The target was the UPF0102 protein mlr4633 from Mesorhizobium japonicum.

Target sequence: MAERPSASRQKAYRRGHRGEWLAAAALMLKGYRILARRHRTRFGEIDLIARRGDLVVFVEVKARRSLMEAMEAIGHESERRIEAAADIWLSRQADYGRLSMRFDMVAVLPWRWPVHVENAFYGRN

Starting minibinder sequence: DFRKLARKKRAMASYLERLISDSEEAMEEIEELFEYLKQMAENAADRHGDPDDVRMVRMVLSVIEEFRERRRRR

In silico complex, binder last:
């Protein structure tokens, strides 16, 4: 009966663990250090928090078929949520006054290396 | 260049070690990721591989392979 991988294992694999790890890898190859994964606040969950020097980046991971679809998945509601959650996290850091923040997205595309989009929530028309 | 790459590989290896210490299921996930990345590298090399993508995937594969080998010796 258990001669093949179960559907639930394939489902767990697709829950974004692969995409999250790939996004973390892409960031680490750029010199970021991953500070937190799936960080929960009362305003919601941040997929990744990463830091490079005095820059802290709050990252949403979007697993989609194309970059266009990943970009479309970013909305104003998501921006407000991540900003509120980021403010909470930053307020608890001992070096808060020196930190800059940025809100990024990492698009995880089928069979492709992830695409890191800096300032994905900022400067939209 | 080689020194910067080695530092990034060490950071990734440390991250993998932390994942394993936090979850017994993480090793199974890492093995599945390894197979996925191997196939991604083959696909990119064959058709439409952005050279930077191929290089990134191969760097990660190298890190995971070294990580797996070290764990087999424990």
């Amino acid at each position: 009966m258990a001669e093949r991988p179960s559907a639930s294992r394939q489902k767990a694999y697709r829950r974004g663990h692969r995409g999250e790890w790939l996004a973390a890898a892409a960031l680490m190859l750029k010199g970021y250090r991953i500070l937190a994964r799936r960080h929960r606040t009362r305003f919601g969950e941040i997929d990744l928090i990463a830091r490079r020097g005095d820059l802290v980046v709050f990252v949403e991971v979007k697993a989609r078929r194309s970059l266009m679809e990943a970009m479309e998945a970013i909305g104003h509601e998501s921006e407000r949520r991540i900003e509120a959650a980021a403010d909470i996290w930053l307020s608890r850091q001992a070096d808060y006054g020196r930190l800059s923040m940025r809100f990024d997205m990492v698009a995880v595309l089928p069979w492709r290396w992830p695409v890191h989009v800096e300032n994905a929530f900022y400067g939209r028309n | 260049d080689f020194r910067k790459l080695a530092r990034k590989k060490r950071a990734m290896a440390s991250y993998l070690e932390r994942l394993i210490s936090d979850s017994e299921e993480a090793m199974e996930e890492i093995e599945e990721l390894f197979e996925y990345l191997k196939q991604m590298a083959e696909n990119a090399a064959d058709r439409h591989g952005d050279p930077d993508d191929v290089r990134m995937v191969r760097m990660v594969l190298s890190v995971i392979e070294e990580f797996r080998e070290r764990r087999r010796r424990r």

Every structure and outcome here reflects a computed view of the interface, not a laboratory measurement.

The first round changed binder tyrosine 15 to leucine and glutamate 29 to aspartate. Predicted binding weakened greatly relative to the starting design, which remained the incumbent. Tyr15 had rested against target Trp21, Ala24, Met28, Ile34 and Arg37, whereas leucine reached only Trp21 and Arg37. The shorter Asp29 lost the hydrogen bond to target His17. Both substitutions reduced reach, and either could have caused the decline.

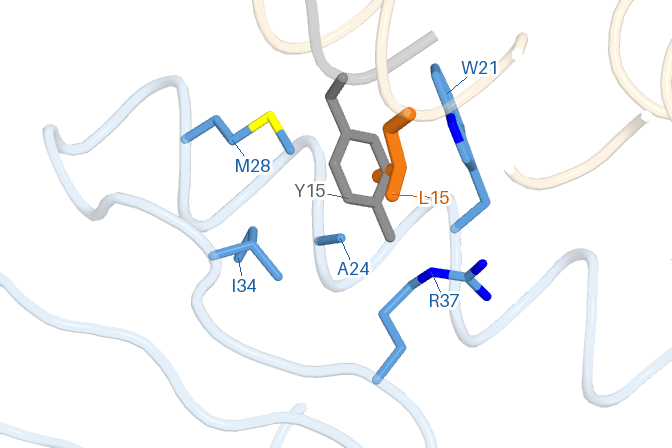
Tyrosine 15 to leucine, with the old side chain in gray, the new one in orange, and target Trp21, Ala24, Met28, Ile34 and Arg37 in blue. In every panel, a dashed line is a polar contact in that particular model; the text goes by what most predictions agree on, which may be fewer bonds.

The second round changed glutamate 28 to aspartate and glutamate 32 to tyrosine, and computed affinity fell sharply. Position 28 had no lasting contact in either form. Tyr32 gained packing against target Arg18, but binder Tyr15 and Val60 both lost contact with target Trp21, which may have outweighed that gain.

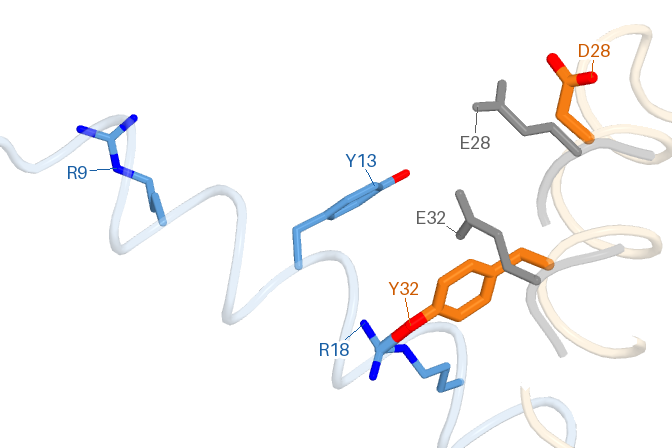
Glutamate 32 to tyrosine and glutamate 28 to aspartate, with target Arg9, Tyr13 and Arg18.

Judged against the incumbent, changing lysine 8 to arginine and asparagine 43 to arginine improved modelled binding. In the first helix, Arg8 kept the hydrogen bond to the backbone of target Leu29 and extended its packing to Lys30 and Gly31. In the second, Arg43 lay against target Trp111, which asparagine had only grazed. Arginine's length and flat charged tip suit an aromatic surface, although neither substitution was tested alone. Both were carried forward.

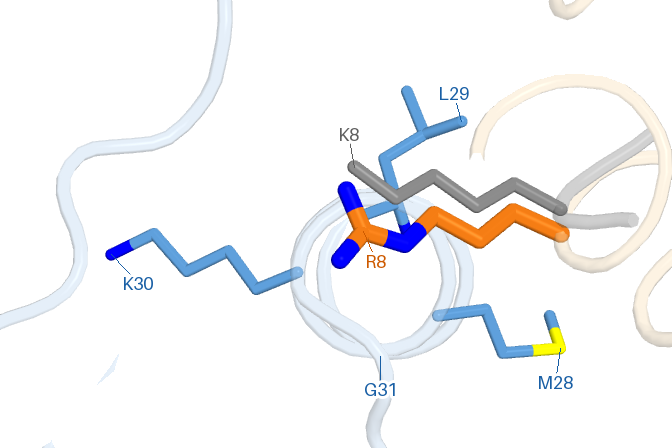
Lysine 8 to arginine, with target Met28, Leu29, Lys30 and Gly31.

In the fourth round, changing arginine 8 to glutamine and leucine 16 to valine was expected to weaken binding. Gln8 retained the backbone hydrogen bond but no longer reached target Lys30 or Gly31, while Val16 still touched target Trp21. Binder Arg18 also lost a hydrogen bond to the backbone of target Ile34, so the cost could not be traced to one site. The incumbent stayed.

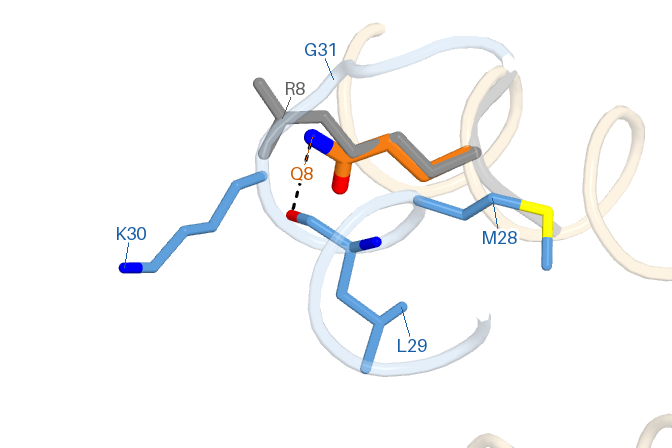
Arginine 8 to glutamine, beside target Leu29, Lys30 and Gly31.

The fifth round paired arginine 8 to serine with aspartate 53 to phenylalanine, and predicted binding was weaker than the incumbent's. Ser8 hydrogen-bonded to the backbone of target Met28 instead of Leu29 and gave up Lys30 and Gly31. In the third helix, Phe53 touched target Arg112 as well as Trp113, but binder Val60 lost its contact with Trp113. The added contacts apparently did not offset the losses.

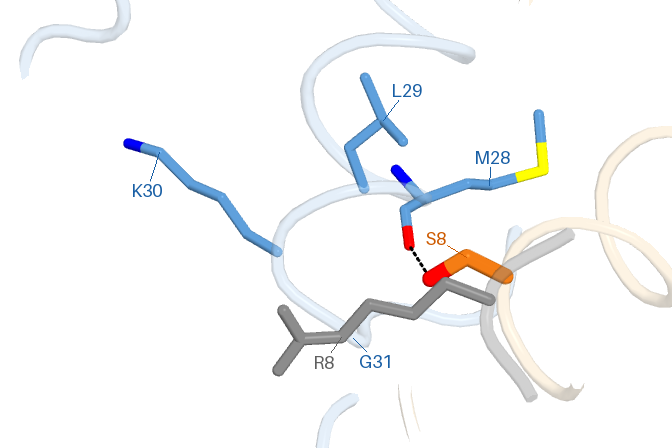
Arginine 8 to serine, with target Met28 through Gly31.

With tyrosine 36 to phenylalanine and aspartate 53 to asparagine, computed affinity dropped steeply. Phe36 preserved the packing against target Arg18, Leu22 and Trp111, and Asn53 still met target Trp113. The contact that disappeared was the hydrogen bond from Tyr36 to the backbone of target Trp111. This suggested that the tyrosine hydroxyl mattered, though removing the charge at position 53 may also have contributed.

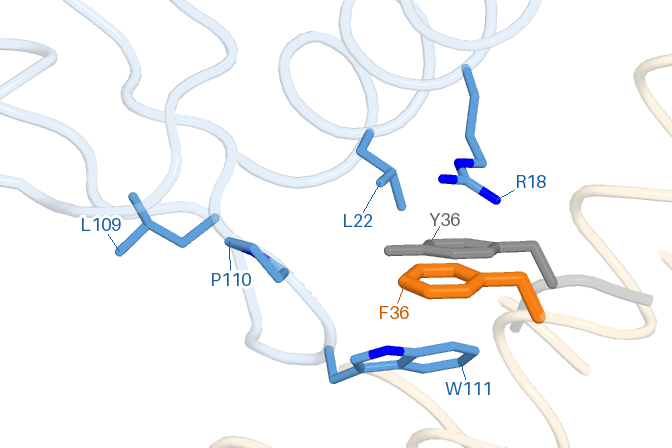
Tyrosine 36 to phenylalanine, among target Arg18, Leu22, Leu109, Pro110 and Trp111.

Compared with the incumbent, changing arginine 8 to histidine and leucine 33 to glutamate greatly diminished modelled binding. Leu33, in the second helix, had contacted target Arg18, Trp21 and Leu22, and glutamate kept only Trp21. A carboxylate was probably a poor match for this largely nonpolar patch. His8 held target Leu29 but not Lys30 or Gly31, and binder Tyr36 and Met40 lost target Leu22 and Trp113, respectively.

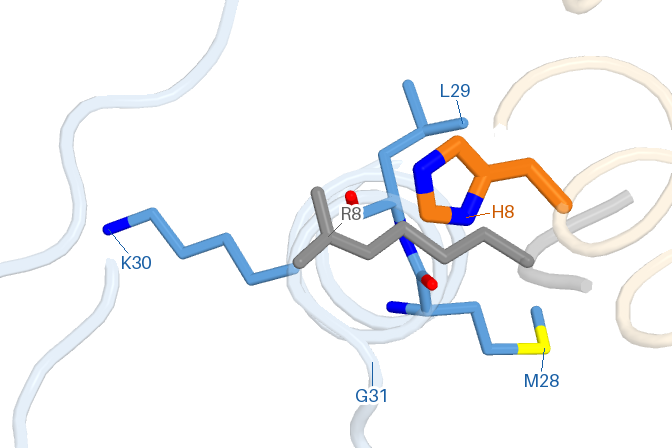
Arginine 8 to histidine, near target Met28, Leu29, Lys30 and Gly31.

In the eighth round, changing leucine 16 to methionine and methionine 56 to alanine was expected to improve binding. Met16 stayed against target Trp21, and Ala56 kept target Trp113 while releasing Leu29. Elsewhere, binder Asp22 formed a salt bridge with target Arg37, and binder Arg8 lost target Lys30 and Gly31. The substituted sites offered no clear explanation, although a small resettling of the helices was plausible. This variant became the incumbent.

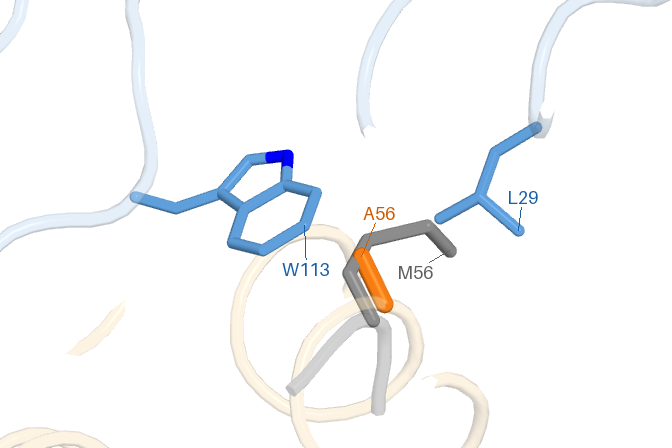
Methionine 56 to alanine, with target Leu29 and Trp113.

The ninth round changed aspartate 22 to proline and arginine 43 to phenylalanine. Predicted binding was much weaker than that of the incumbent. Phe43 still lay against target Trp111, but Pro22 removed the salt bridge to target Arg37. Binder Tyr15, Arg18 and Leu19 also lost their respective contacts with target Arg37, Ile34 and Trp21. Proline cannot donate a backbone hydrogen bond, so it may have distorted this part of the first helix.

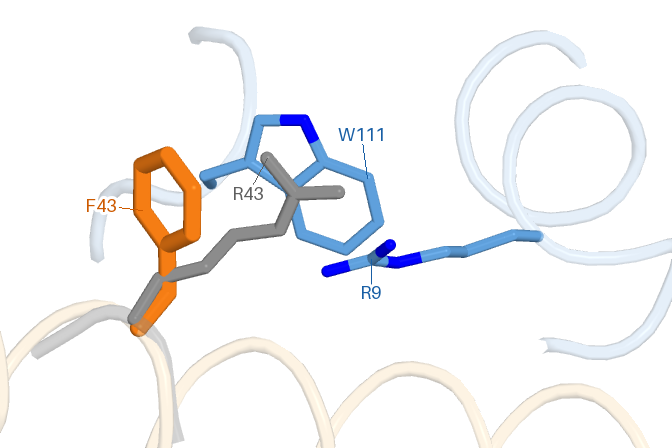
Arginine 43 to phenylalanine, with the old binder superimposed on the new pose and target Arg9 and Trp111 shown.

Leucine 33 to alanine and methionine 40 to arginine came next, and computed affinity went far down. Like glutamate before it, Ala33 touched target Trp21 but not Arg18 or Leu22, consistent with a need for nonpolar bulk there. Arg40 gained a hydrogen bond to the backbone of target Trp111 but lost Trp113. The salt bridge with target Arg37 also passed from binder Asp22 to Glu29, suggesting a shifted fit.

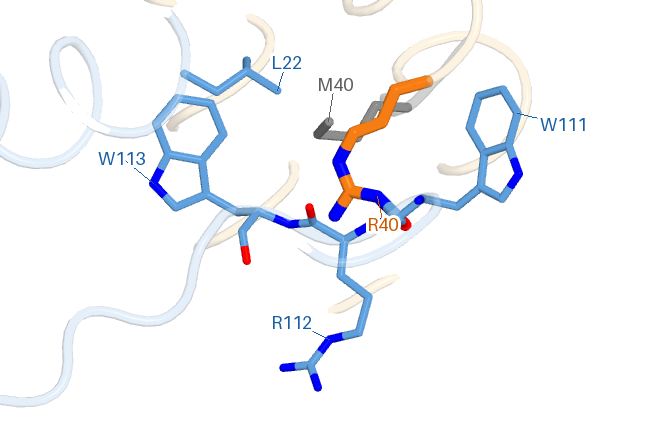
Methionine 40 to arginine, with target Leu22, Trp111, Arg112 and Trp113.

Set against the incumbent, changing glutamine 39 to glutamate and arginine 55 to alanine made essentially no difference to modelled binding. Glu39 touched target Trp111 as glutamine had, and position 55 made no persistent contact before or after. A new hydrogen bond between binder Tyr15 and target Arg37 brought no evident benefit, and the pair was not retained.

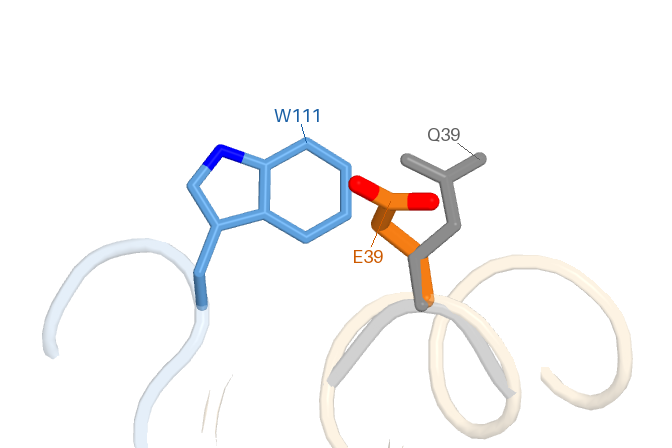
Glutamine 39 to glutamate, beside target Trp111.

In the twelfth round, changing leucine 19 to arginine and glutamate 32 to aspartate was expected to strengthen binding. Arg19 kept the packing against target Trp21 and Arg37 and added a salt bridge to Glu20, although it sat near the like charge of Arg37. Asp32 formed a salt bridge with target Arg18, where the longer glutamate had made no lasting contact. The new charge pairs plausibly outweighed the losses, which included the bridge from binder Asp22 to target Arg37. Both substitutions entered the incumbent.

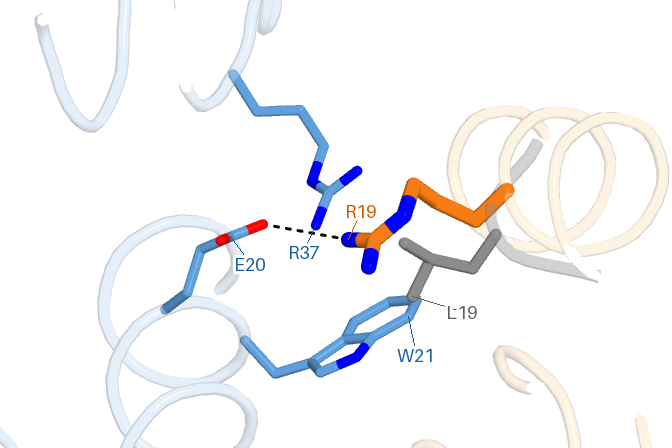
Leucine 19 to arginine, with target Glu20, Trp21 and Arg37.

The thirteenth round changed alanine 11 to methionine and methionine 40 to valine, leaving predicted binding about level with the incumbent. Ala11 had only brushed target Met28, whereas Met11 spread across Met28, Gly31, Tyr32 and Arg33. Val40 lost target Trp113, while binder Leu37 gained packing against that residue and target Leu22. Gains and losses may have cancelled, and the incumbent was kept.

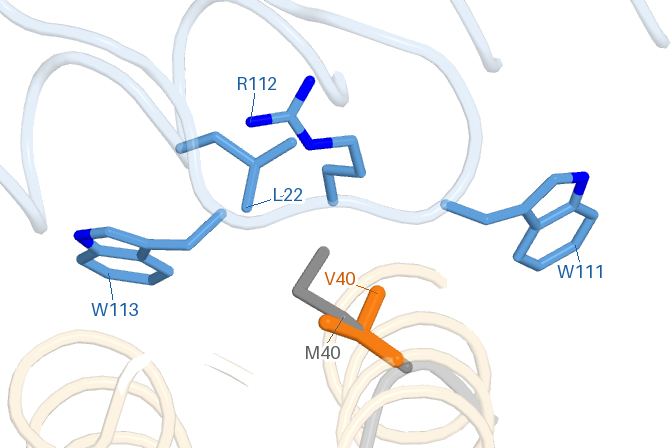
Methionine 40 to valine, among target Leu22, Trp111, Arg112 and Trp113.

When glutamine 39 to glutamate was combined with methionine 59 to isoleucine, computed affinity stayed roughly flat. Glu39 again contacted target Trp111, and Ile59 took over the packing against target Leu29, as a similarly sized nonpolar side chain might. Binder Val60 gained contact with target Ala25 without apparent effect. Neither substitution was adopted.

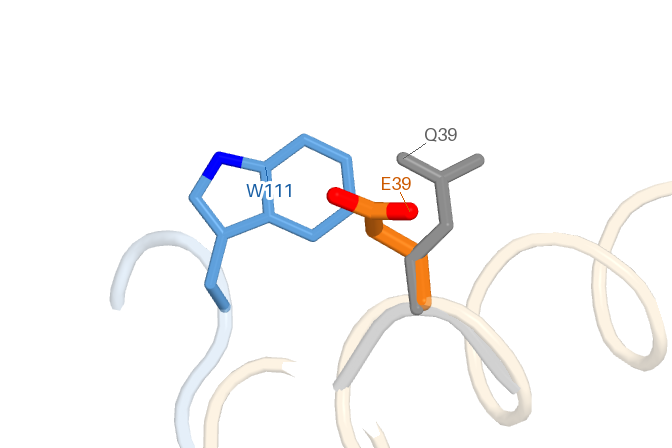
Glutamine 39 to glutamate, shown with target Trp111.

Judged against the incumbent, changing arginine 8 to methionine and glutamine 39 to histidine conferred no appreciable change in modelled binding. His39 remained against target Trp111. Met8 kept its packing with target Leu29 but lost the backbone hydrogen bond and the contacts with Lys30 and Gly31. Those interactions thus seemed dispensable in this background, a caution against blaming earlier declines on position 8 alone. The incumbent stood.

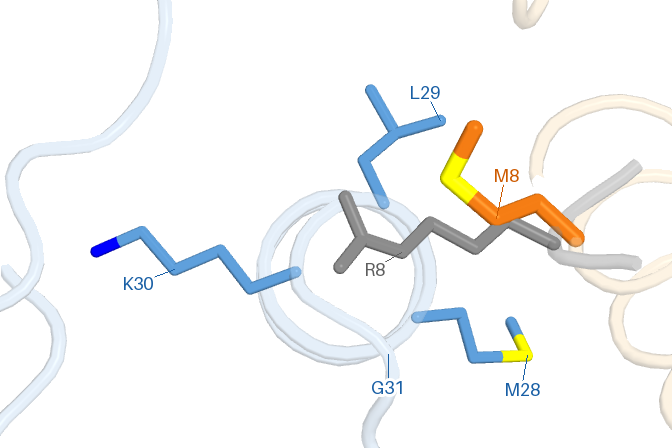
Arginine 8 to methionine, with target Met28, Leu29, Lys30 and Gly31.

In the sixteenth round, changing glutamate 29 to leucine and aspartate 53 to isoleucine was expected to weaken binding severely. The variant could not be placed reliably on the target, so its contacts were unknown. In the incumbent, Glu29 hydrogen-bonded to target His17 and Trp21, which a leucine side chain cannot do, and Asp53 touched target Trp113. Losing those hydrogen bonds was a plausible cause, but position 53 could not be excluded.

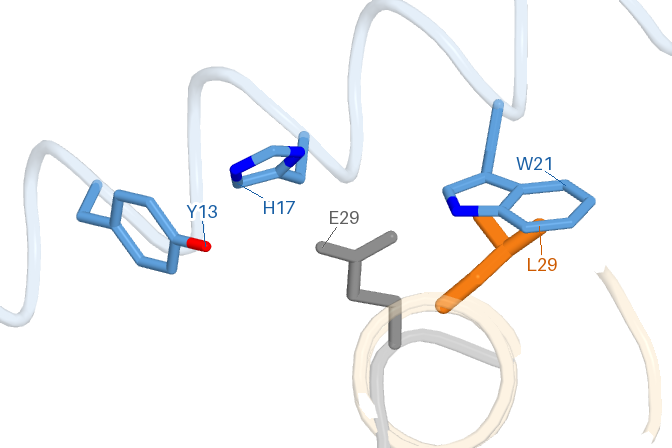
Glutamate 29 to leucine, with the variant superimposed on the earlier design's pose and target Tyr13, His17 and Trp21 shown.

The seventeenth round changed isoleucine 30 to valine and leucine 37 to proline. Predicted binding fell far below that of the incumbent. The shorter Val30 no longer held target Trp21, and Pro37 lost leucine's faint contacts with target Leu22 and Trp113. Binder Glu29 also lost its hydrogen bond to target Trp21. Proline may have disturbed the second helix, compounding the loss of packing at position 30.

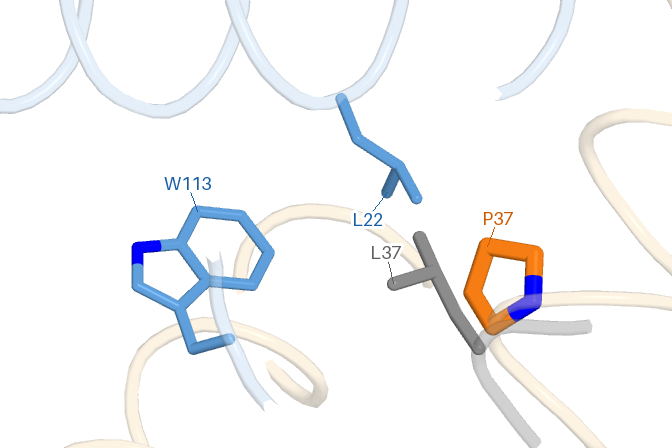
Leucine 37 to proline, with target Leu22 and Trp113.

Changing alanine 11 to phenylalanine and methionine 59 to aspartate was expected to leave binding much as it was. Phe11 rested against target Arg33, Asp59 only skimmed target Leu29, and binder Val60 gained target Ala25. Either both sites were tolerant or their effects offset one another. The pair was not carried forward.

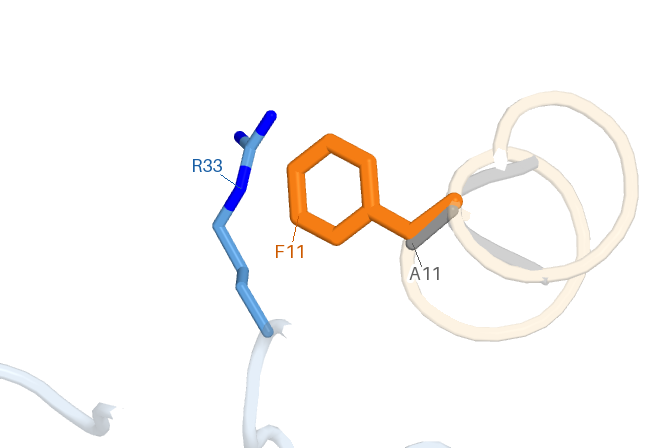
Alanine 11 to phenylalanine, beside target Arg33.

The best design overall was the incumbent from the twelfth round, which differed from the start in carrying Arg8, Met16, Arg19, Asp32, Arg43 and Ala56. Its interface was modelled with confidence, and its predicted binding was far better than that of the starting design.

Final sequence: DFRKLARRKRAMASYMERRISDSEEAMEEIEDLFEYLKQMAERAADRHGDPDDVRAVRMVLSVIEEFRERRRRR

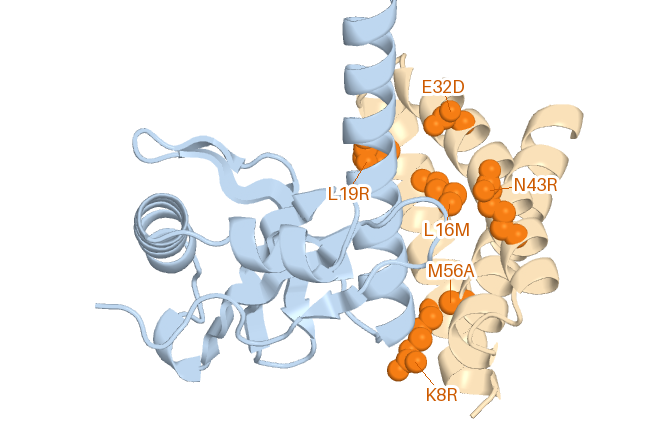
The whole final complex, with the target in pale blue, the binder in pale orange, and side chains that differ from the start as orange spheres.

Taken together, the predictions favored a binder that covered target Trp21 and its nonpolar neighbors and extended to Trp111 and Trp113. Because substitutions came in pairs, preferences at single positions remained inferences. Around target Trp21, the favored binder residues were a large aromatic at 15 and substantial nonpolar side chains at 16, 30 and 33. Glutamate at 29 supplied the reach to hydrogen-bond with target His17 and Trp21, and tyrosine at 36 combined packing with a hydroxyl for the backbone of target Trp111. Binder Met40 and Arg43 lay against that tryptophan, while Met40, Asp53, Ala56, Val57 and Val60 covered target Trp113. Binder Arg8 and Met12 met the patch around target Leu29.

The predictions also favored complementary charges beside this core, with binder Arg19 facing target Glu20 and binder Asp32 facing target Arg18. Binder positions 11, 39, 55 and 59 tolerated the replacements tried, and position 8 accepted methionine, but extra contacts alone did not ensure a gain. The predictions argued against shortening binder residues 15, 29, 30 or 33, placing a charge at 33, removing the hydroxyl at 36, and putting proline in the contacting helices. Every pair that replaced Asp53 also fared worse, as did the pair that put tyrosine at 32.